# Mutating a nanobody against a bacterial cupin

The target was a bacterial cupin domain-containing protein, from a family built around a small barrel of β-strands. The site lay across several strands and their neighboring loops, offering aromatic rings, polar side chains and exposed backbone.

Target sequence: MDVKLKHLESIPAYRGPHAIEGIRFRPAGSALGVSAWGMNVLEIDAGCTHYPEHDHAGDGQEEVYVVLRGSARLRVGDHETELVEGDLVRVGPDTVRKILPGDRGVTVLALGGTPGKVFESSLG

Starting nanobody: QVQLQESGGGLVQPGGSLRLSCAASGTNLRDGGMGWYRQAPGKERELVASIDFFGNTIYAESVEGRFTISRDNVKNTLYLQMNSLKPEDTAMYYCRDDITESWGQGTQVTVSS

Folding the sequences together gives this model.
Amino acid sequence: MDVKLKHLESIPAYRGPHAIEGIRFRPAGSALGVSAWGMNVLEIDAGCTHYPEHDHAGDGQEEVYVVLRGSARLRVGDHETELVEGDLVRVGPDTVRKILPGDRGVTVLALGGTPGKVFESSLG
Amino acid sequence: QVQLQESGGGLVQPGGSLRLSCAASGTNLRDGGMGWYRQAPGKERELVASIDFFGNTIYAESVEGRFTISRDNVKNTLYLQMNSLKPEDTAMYYCRDDITESWGQGTQVTVSS
């Protein structure tokens, strides 16, 4: 049976040379064997501002962030949007973004994929 | 089952170039960090270059400006472009998947006149 189940917190956090104190980056897509999109869980402790500001211009990926626990602010340029538990936000590949944790920290599910790859249904 | 296979090593003269490849299976390179390490005889394995999920890179001081790490997520392959090679770059080169903590078997690079 091709079914894989993982508890979020059982997925080991990244421990390589780029590890950042106050951040747990859990490669959920790898843990589940997902090949069709990128999927990671990001935990940022309260007060930690070290999660990199970044875009996806280099790989062309759009991203969706889902706040699973806590809260965050999403910064794009000089604009900040508050994200609370249950919010979903899409960010295009060329948009430089930074995620800043709220007072209780944040846990975010990040989903990445290439724009224009369309699901085609045969149900017509 | 994660498998990492390095290739592209060989004998080269000082000042020459080589491109190492690491083909990965059982893991997805786009999901996390990968790196190149090297070990010369009688020395400990050391980080040469590393690339994270965001594309941020770290290079050992001794190779900065001469080596470039990259990856191709479609081919699931990690690369190391090595330019301006020096005799002190002679070593066995290994790729590593930081997520699974898996190592390849290595590819030898020898820089000699």

All structures and changes in binding described here were computed from modelled interfaces, not measured. Residues are numbered sequentially along each chain, rather than by an antibody scheme. Each candidate was made from and compared with the current lead, the best design up to that point.

## S50E + F53Y

S50E + F53Y was predicted to be severely damaging, leaving no reliable pose. In the nanobody's CDR2, Ser50 had rested against target Pro17 and His18 and hydrogen-bonded to the latter, while Phe53 met target Phe25 and His56. A larger, charged glutamate or an added hydroxyl may have fitted poorly.

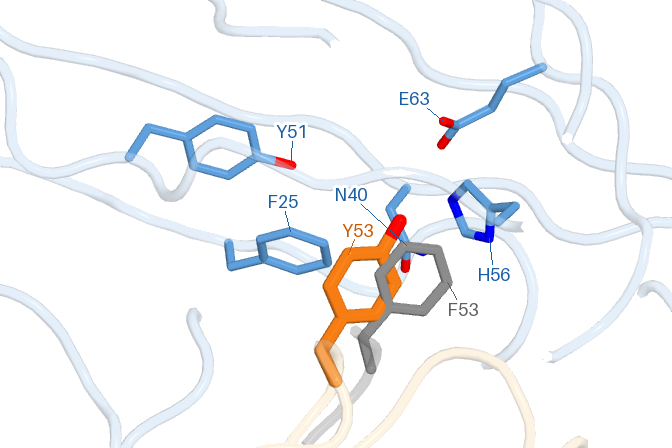
F53Y near target Phe25 and His56, with the old side chain gray, the new one orange and target residues blue. The close-ups each come from a single predicted structure, whose polar contacts are dashed; some don't hold up in repeat predictions, and the text doesn't count them.

## L29V + R30G + F53P

L29V + R30G + F53P was predicted to be tolerated, scoring level with the current lead, which stayed. CDR1 position 29 made no lasting contact either way. Gly30 gave up arginine's hydrogen bonds to the target backbone at Ser35 and Trp37, and Pro53 lost phenylalanine's packing. The contacts did not explain why these losses cost so little.

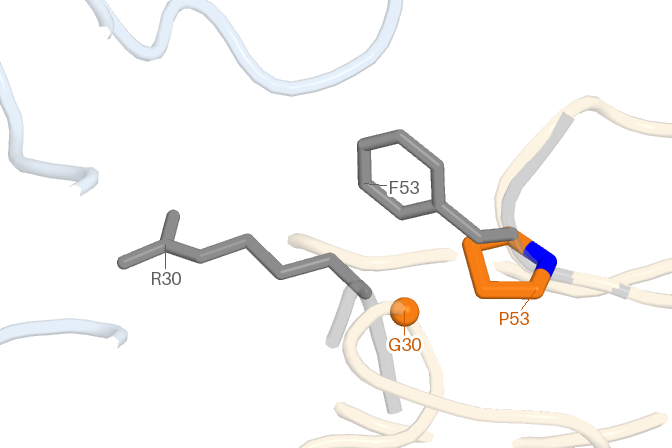
R30G and F53P, with the old binder laid onto the new pose and no target residue close enough to draw.

## D31R + F54N + I99F

D31R + F54N + I99F scored far below the current lead and had no dependable pose. The nanobody's Asp31 had only grazed the target, but Phe54 had packed against target Tyr51, Pro52 and His54, and CDR3's Ile99 against target Pro27. Losing Phe54's broad nonpolar surface was one plausible cause.

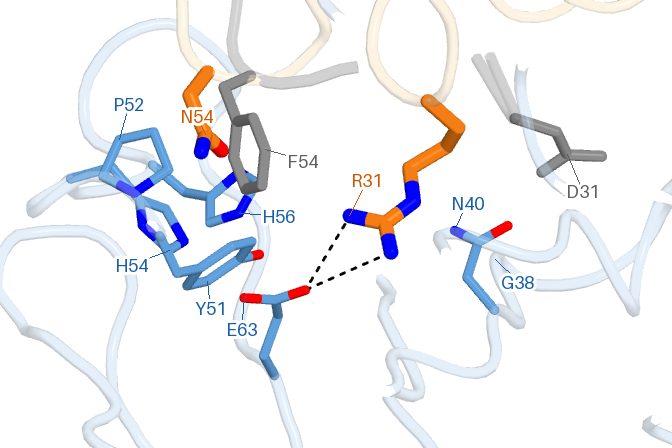
D31R and F54N with target Asn40, Tyr51, Pro52 and His54.

## S50G + F53I

The model predicted that S50G + F53I would greatly destabilize the complex, and could not place the nanobody with confidence. Glycine removed the hydroxyl available to target His18, while isoleucine replaced the flat ring beside target Phe25 and His56 with a branched chain.

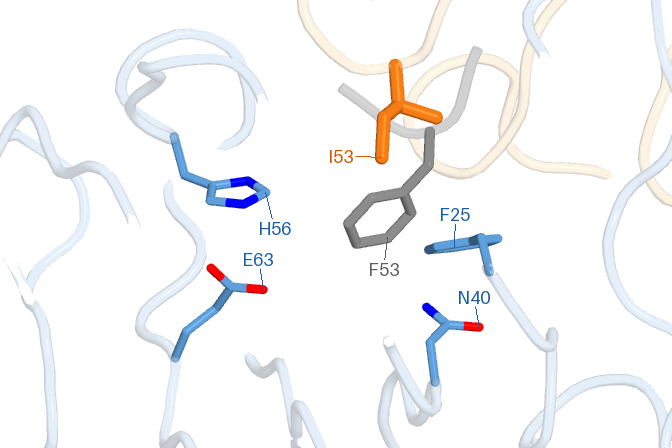
F53I near target Phe25 and His56.

## F53M + F54G

F53M + F54G scored below the current lead. The nanobody's Met53 kept contact with target Phe25 but not His56, and Gly54 lost the packing on target Tyr51, Pro52 and His54. Stripping away that second ring was the likelier liability.

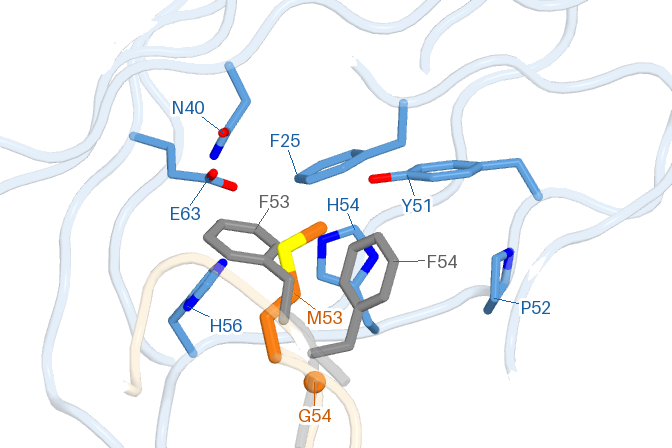
F53M and F54G with target Phe25, Tyr51, Pro52 and His54.

## F53P + N56T

F53P + N56T was predicted to be advantageous and became the current lead. Pro53 again had no lasting contact, and Thr56, like the asparagine before it, only brushed target His18. The gains appeared in CDR1, where Arg30 packed against target Gln61 and Asp31 hydrogen-bonded to target Asn40. Proline restricts the backbone and may have helped seat the nanobody, though neither mutation was tested alone.

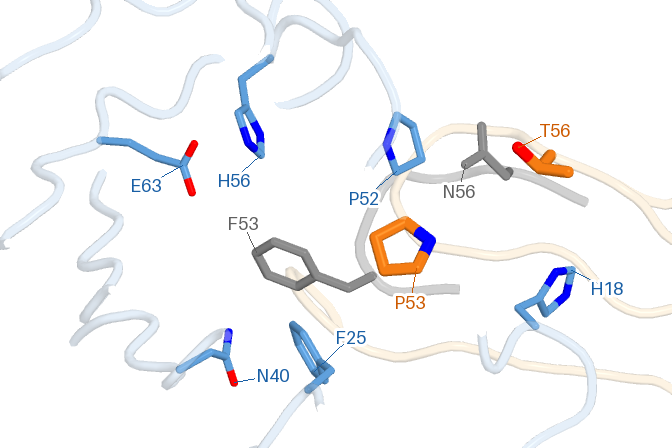
F53P and N56T with target His18, Phe25 and Pro52.

## N28H + D31Y

With N28H + D31Y, the score fell far below the current lead and no convincing pose emerged. The nanobody's Asn28 had no persistent contact in that lead, but Asp31 hydrogen-bonded to target Asn40. A bulky tyrosine may have disrupted this polar pairing.

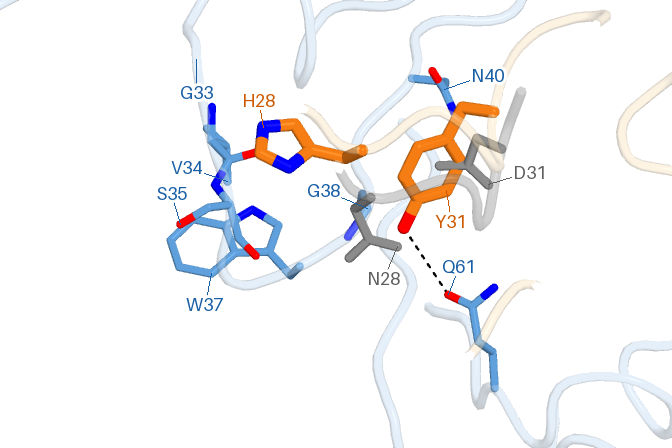
D31Y and N28H with target Trp37, Gly38 and Asn40.

## D52L + F54I

D52L + F54I was predicted to be highly damaging, and its placement was uncertain. Leucine put a nonpolar group where the nanobody's Asp52 had met target His18. Isoleucine stayed hydrophobic at position 54 but may have been the wrong shape for target Tyr51, Pro52 and His54.

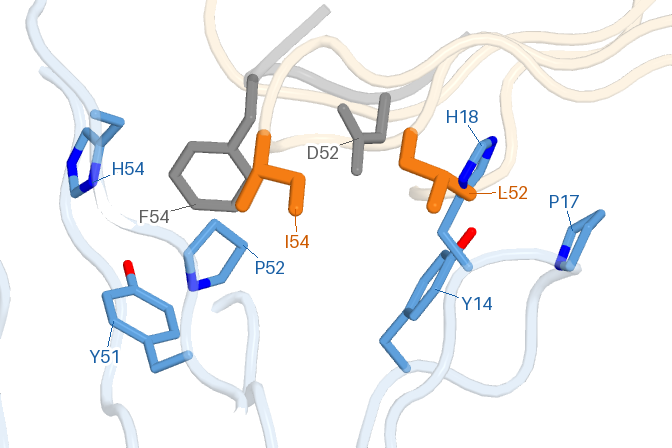
F54I and D52L near target His18, Tyr51 and His54, with the variant laid onto the earlier design's pose.

## R30S + S50A

R30S + S50A scored far below the current lead, with no trustworthy pose. The nanobody's Arg30 had leaned on target Gln61, and Ser50 had hydrogen-bonded to target His18. Since losing that arginine had been tolerated earlier, the missing hydroxyl at position 50 was the stronger suspect.

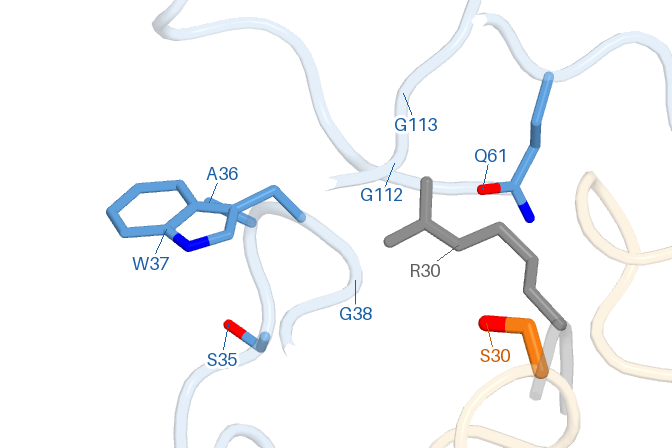
R30S near target Trp37 and Gln61.

## R30K + D31V + I99P

R30K + D31V + I99P was predicted to destabilize the complex sharply, leaving its arrangement unresolved. Lysine kept the charge of the nanobody's Arg30, but valine could not reproduce Asp31's side-chain hydrogen bond to target Asn40. Proline may also have distorted CDR3 where Ile99 had touched target Pro27.

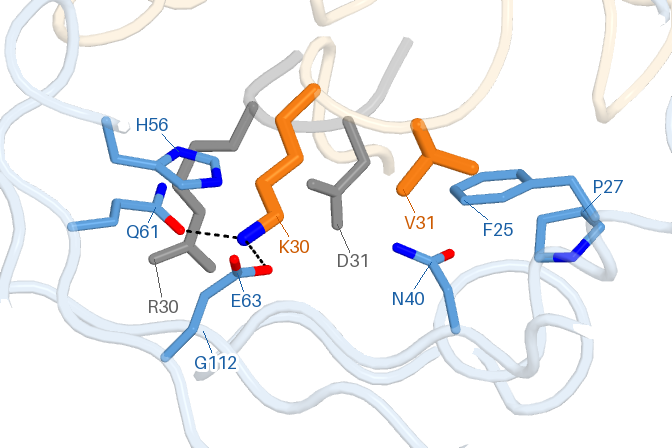
R30K and D31V with target Asn40, Gln61 and Glu63.

## N28Y + R30G + G33I

N28Y + R30G + G33I was predicted to stabilize the complex and took over as the current lead. Two CDR1 positions that had lacked stable contacts now engaged: Tyr28 lay against target Trp37 and Gly38 and hydrogen-bonded to Gln61, while Ile33 packed on target Tyr14 and His18. Gly30 only skimmed target Gln61.

The pose shifted, drawing the nanobody's Asp31 against target Gly38 and adding hydrogen bonds with target Met39 and Asn40, while Ser50 left target Pro17. The added packing probably helped, perhaps with glycine making room.

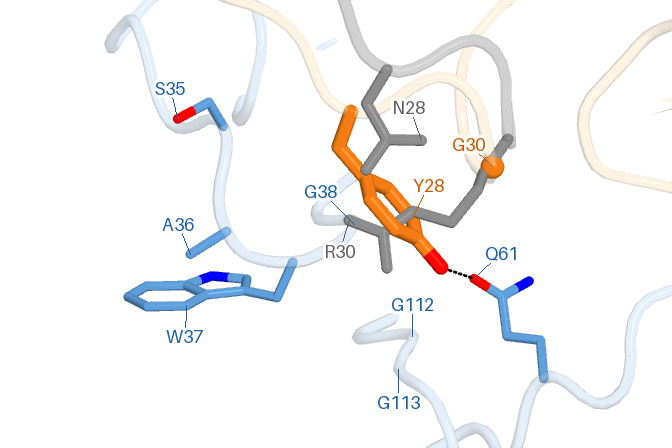
N28Y and R30G with target Trp37, Gly38 and Gln61.

## D31Q + F54R + I58T

D31Q + F54R + I58T scored below the current lead. The nanobody's Gln31 lost the bond to target Met39 but hydrogen-bonded to Asn40, Gln61 and Glu63. In CDR2, Arg54 retained target Tyr51, Pro52 and His54 but lost Ile20 and Leu42, which Phe54 now reached in the current lead. Thr58 gave up packing on target Pro17 and His18. These nonpolar losses probably outweighed the new bonds.

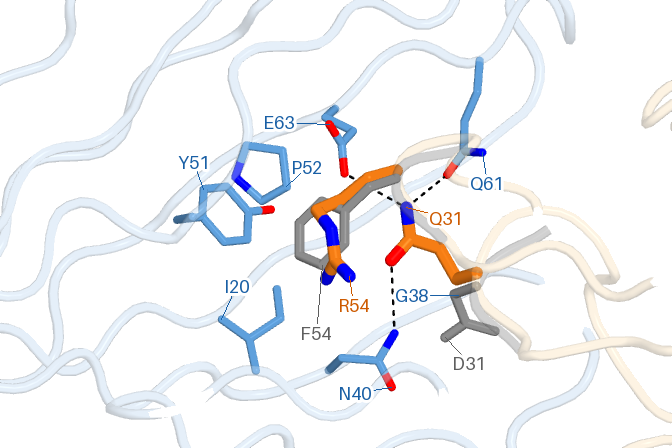
D31Q and F54R with target Ile20, Asn40, Tyr51 and Glu63.

## Y28N + D31E + I33W

The prediction for Y28N + D31E + I33W was strongly damaging. The nanobody's Asn28 lost tyrosine's contacts, and Glu31 kept only packing on target Gly38, without aspartate's hydrogen bonds. Trp33 additionally reached target Phe25, but Ser50 and Asp52 lost contacts with target His18, and Pro53 with Phe25. The large indole may have crowded CDR2 away.

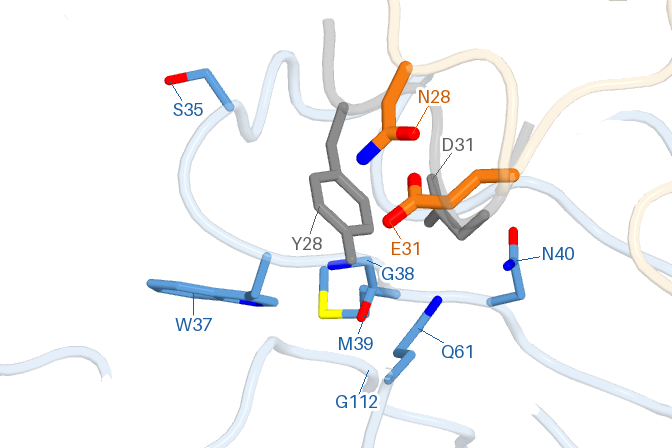
D31E and Y28N with target Trp37, Gly38 and Asn40.

## I51V + P53S

I51V + P53S was predicted to destabilize the complex. Nanobody position 51 barely reached target His18 either way, but Ser53 lost the packing on target Phe25 that Pro53 had acquired. Phe54 also slipped from target Ile20, Ser50 lost packing on His18, and Tyr28 its bond to Gln61. Proline may have been holding the loop in shape.

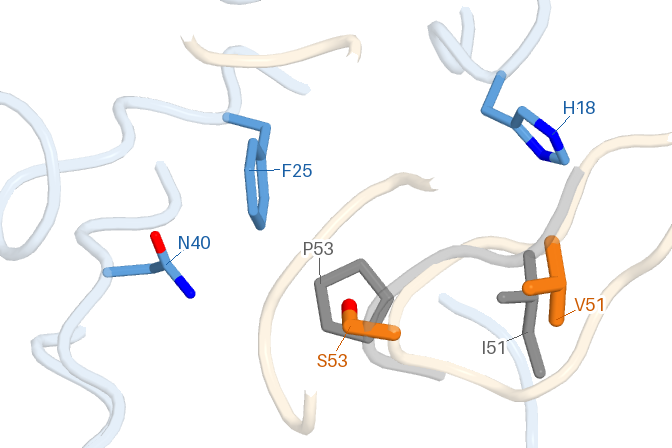
P53S and I51V with target His18 and Phe25.

## Y28N + D31G

Y28N + D31G was predicted to be tolerated, scoring about even with the current lead without replacing it. This time the nanobody's Asn28 packed on target Trp37 and Gly38 and hydrogen-bonded to the Gly38 backbone. Gly31 kept a backbone hydrogen bond to target Asn40. Neither tyrosine nor aspartate was therefore indispensable, suggesting that Y28N alone did not explain the earlier drop.

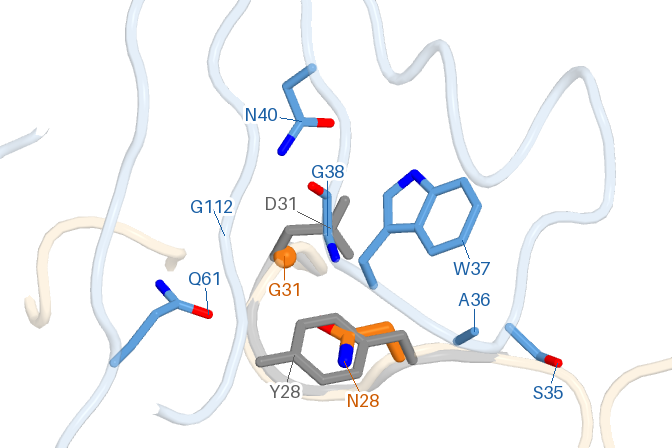
Y28N and D31G with target Trp37, Gly38 and Asn40.

## D31Q + G32I

D31Q + G32I scored above the current lead and replaced it. The nanobody's Gln31 again traded the bond to target Met39 for a network with Asn40, Gln61 and Glu63, this time with Phe54 and Ile58 intact. Its neutral amide can both donate and accept hydrogen bonds, which plausibly suited a patch containing a glutamate. Ile32 only grazed target Ser30, so its contribution was unclear. Tyr28 switched its hydrogen bond from target Gln61 to Thr114.

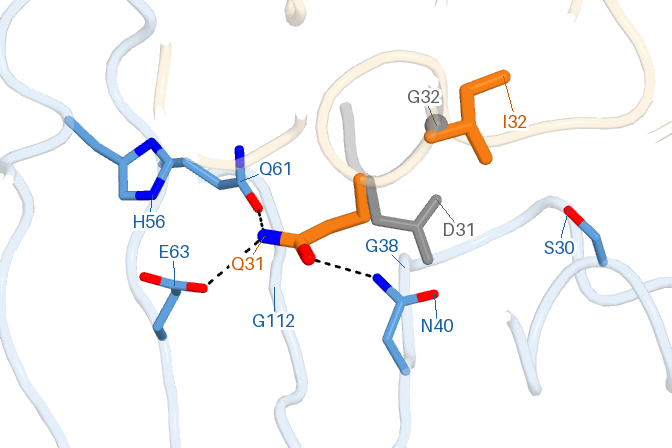
D31Q and G32I with target Ser30, Asn40, Gln61 and Glu63.

## D98W + T100N

D98W + T100N was predicted to be damaging. Both CDR3 positions had been at the fringe of the interface; now Trp98 packed on target Tyr14 and Asn100 hydrogen-bonded to target Ser30. These added contacts did not explain the decline.

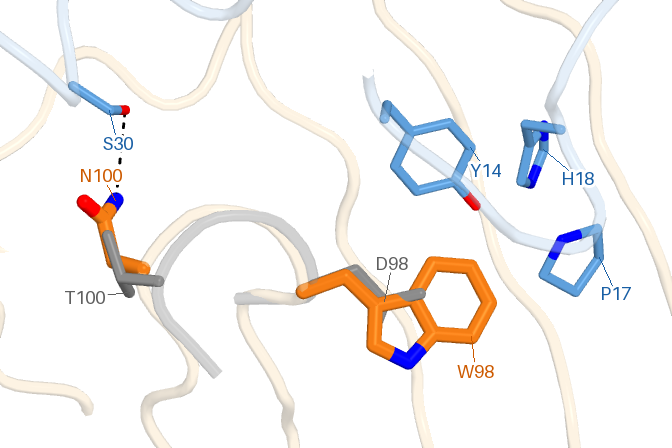
D98W and T100N with target Tyr14 and Ser30.

## What this target wants from a binder

The best design came from the D31Q + G32I candidate and also carried N28Y, R30G, G33I, F53P and N56T. It scored far above the starting nanobody, with a confidently predicted interface.

Final nanobody: QVQLQESGGGLVQPGGSLRLSCAASGTYLGQIIMGWYRQAPGKERELVASIDPFGTTIYAESVEGRFTISRDNVKNTLYLQMNSLKPEDTAMYYCRDDITESWGQGTQVTVSS

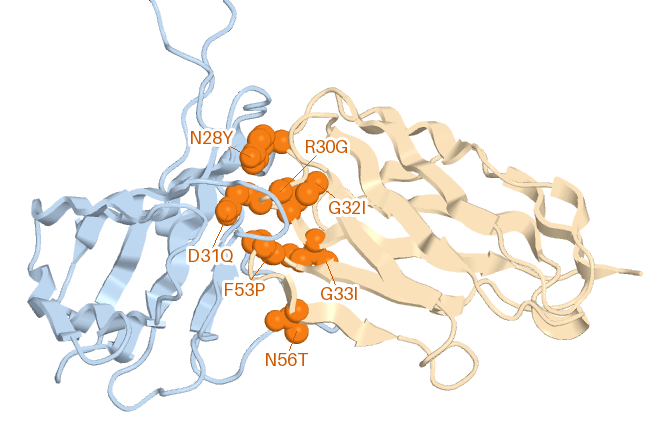
The whole final complex, with the target pale blue, the binder pale orange and side chains that differ from the start as orange spheres.

In the binder's CDR1, the predictions favored tyrosine at 28 against target Trp37 and Gly38, although asparagine could serve. They also favored glycine at 30, glutamine at 31 for target Asn40, Gln61 and Glu63, and a medium-sized hydrophobic residue at 33 against target Tyr14, His18 and Phe25.

In CDR2, they favored small polar Ser50 and Asp52 bonding to target His18, proline at 53 beside target Phe25, and nonpolar Ile58 over target Pro17. Phe54 covered the hydrophobic and aromatic patch of target Ile20, Leu42, Tyr51, Pro52 and His54. CDR3's Ile99 added packing on target Tyr14, Pro27 and Ser30, while framework Arg71 and Asn73, never varied, engaged target Asp59 through a salt bridge and hydrogen bonds.

Because mutations came in groups, the cautions are inferences. The predictions argued against replacing the binder's Ser50 or Phe54, putting arginine, tyrosine, valine or glutamate at 31, or adding tryptophan at 33 or 98 merely to gain contacts.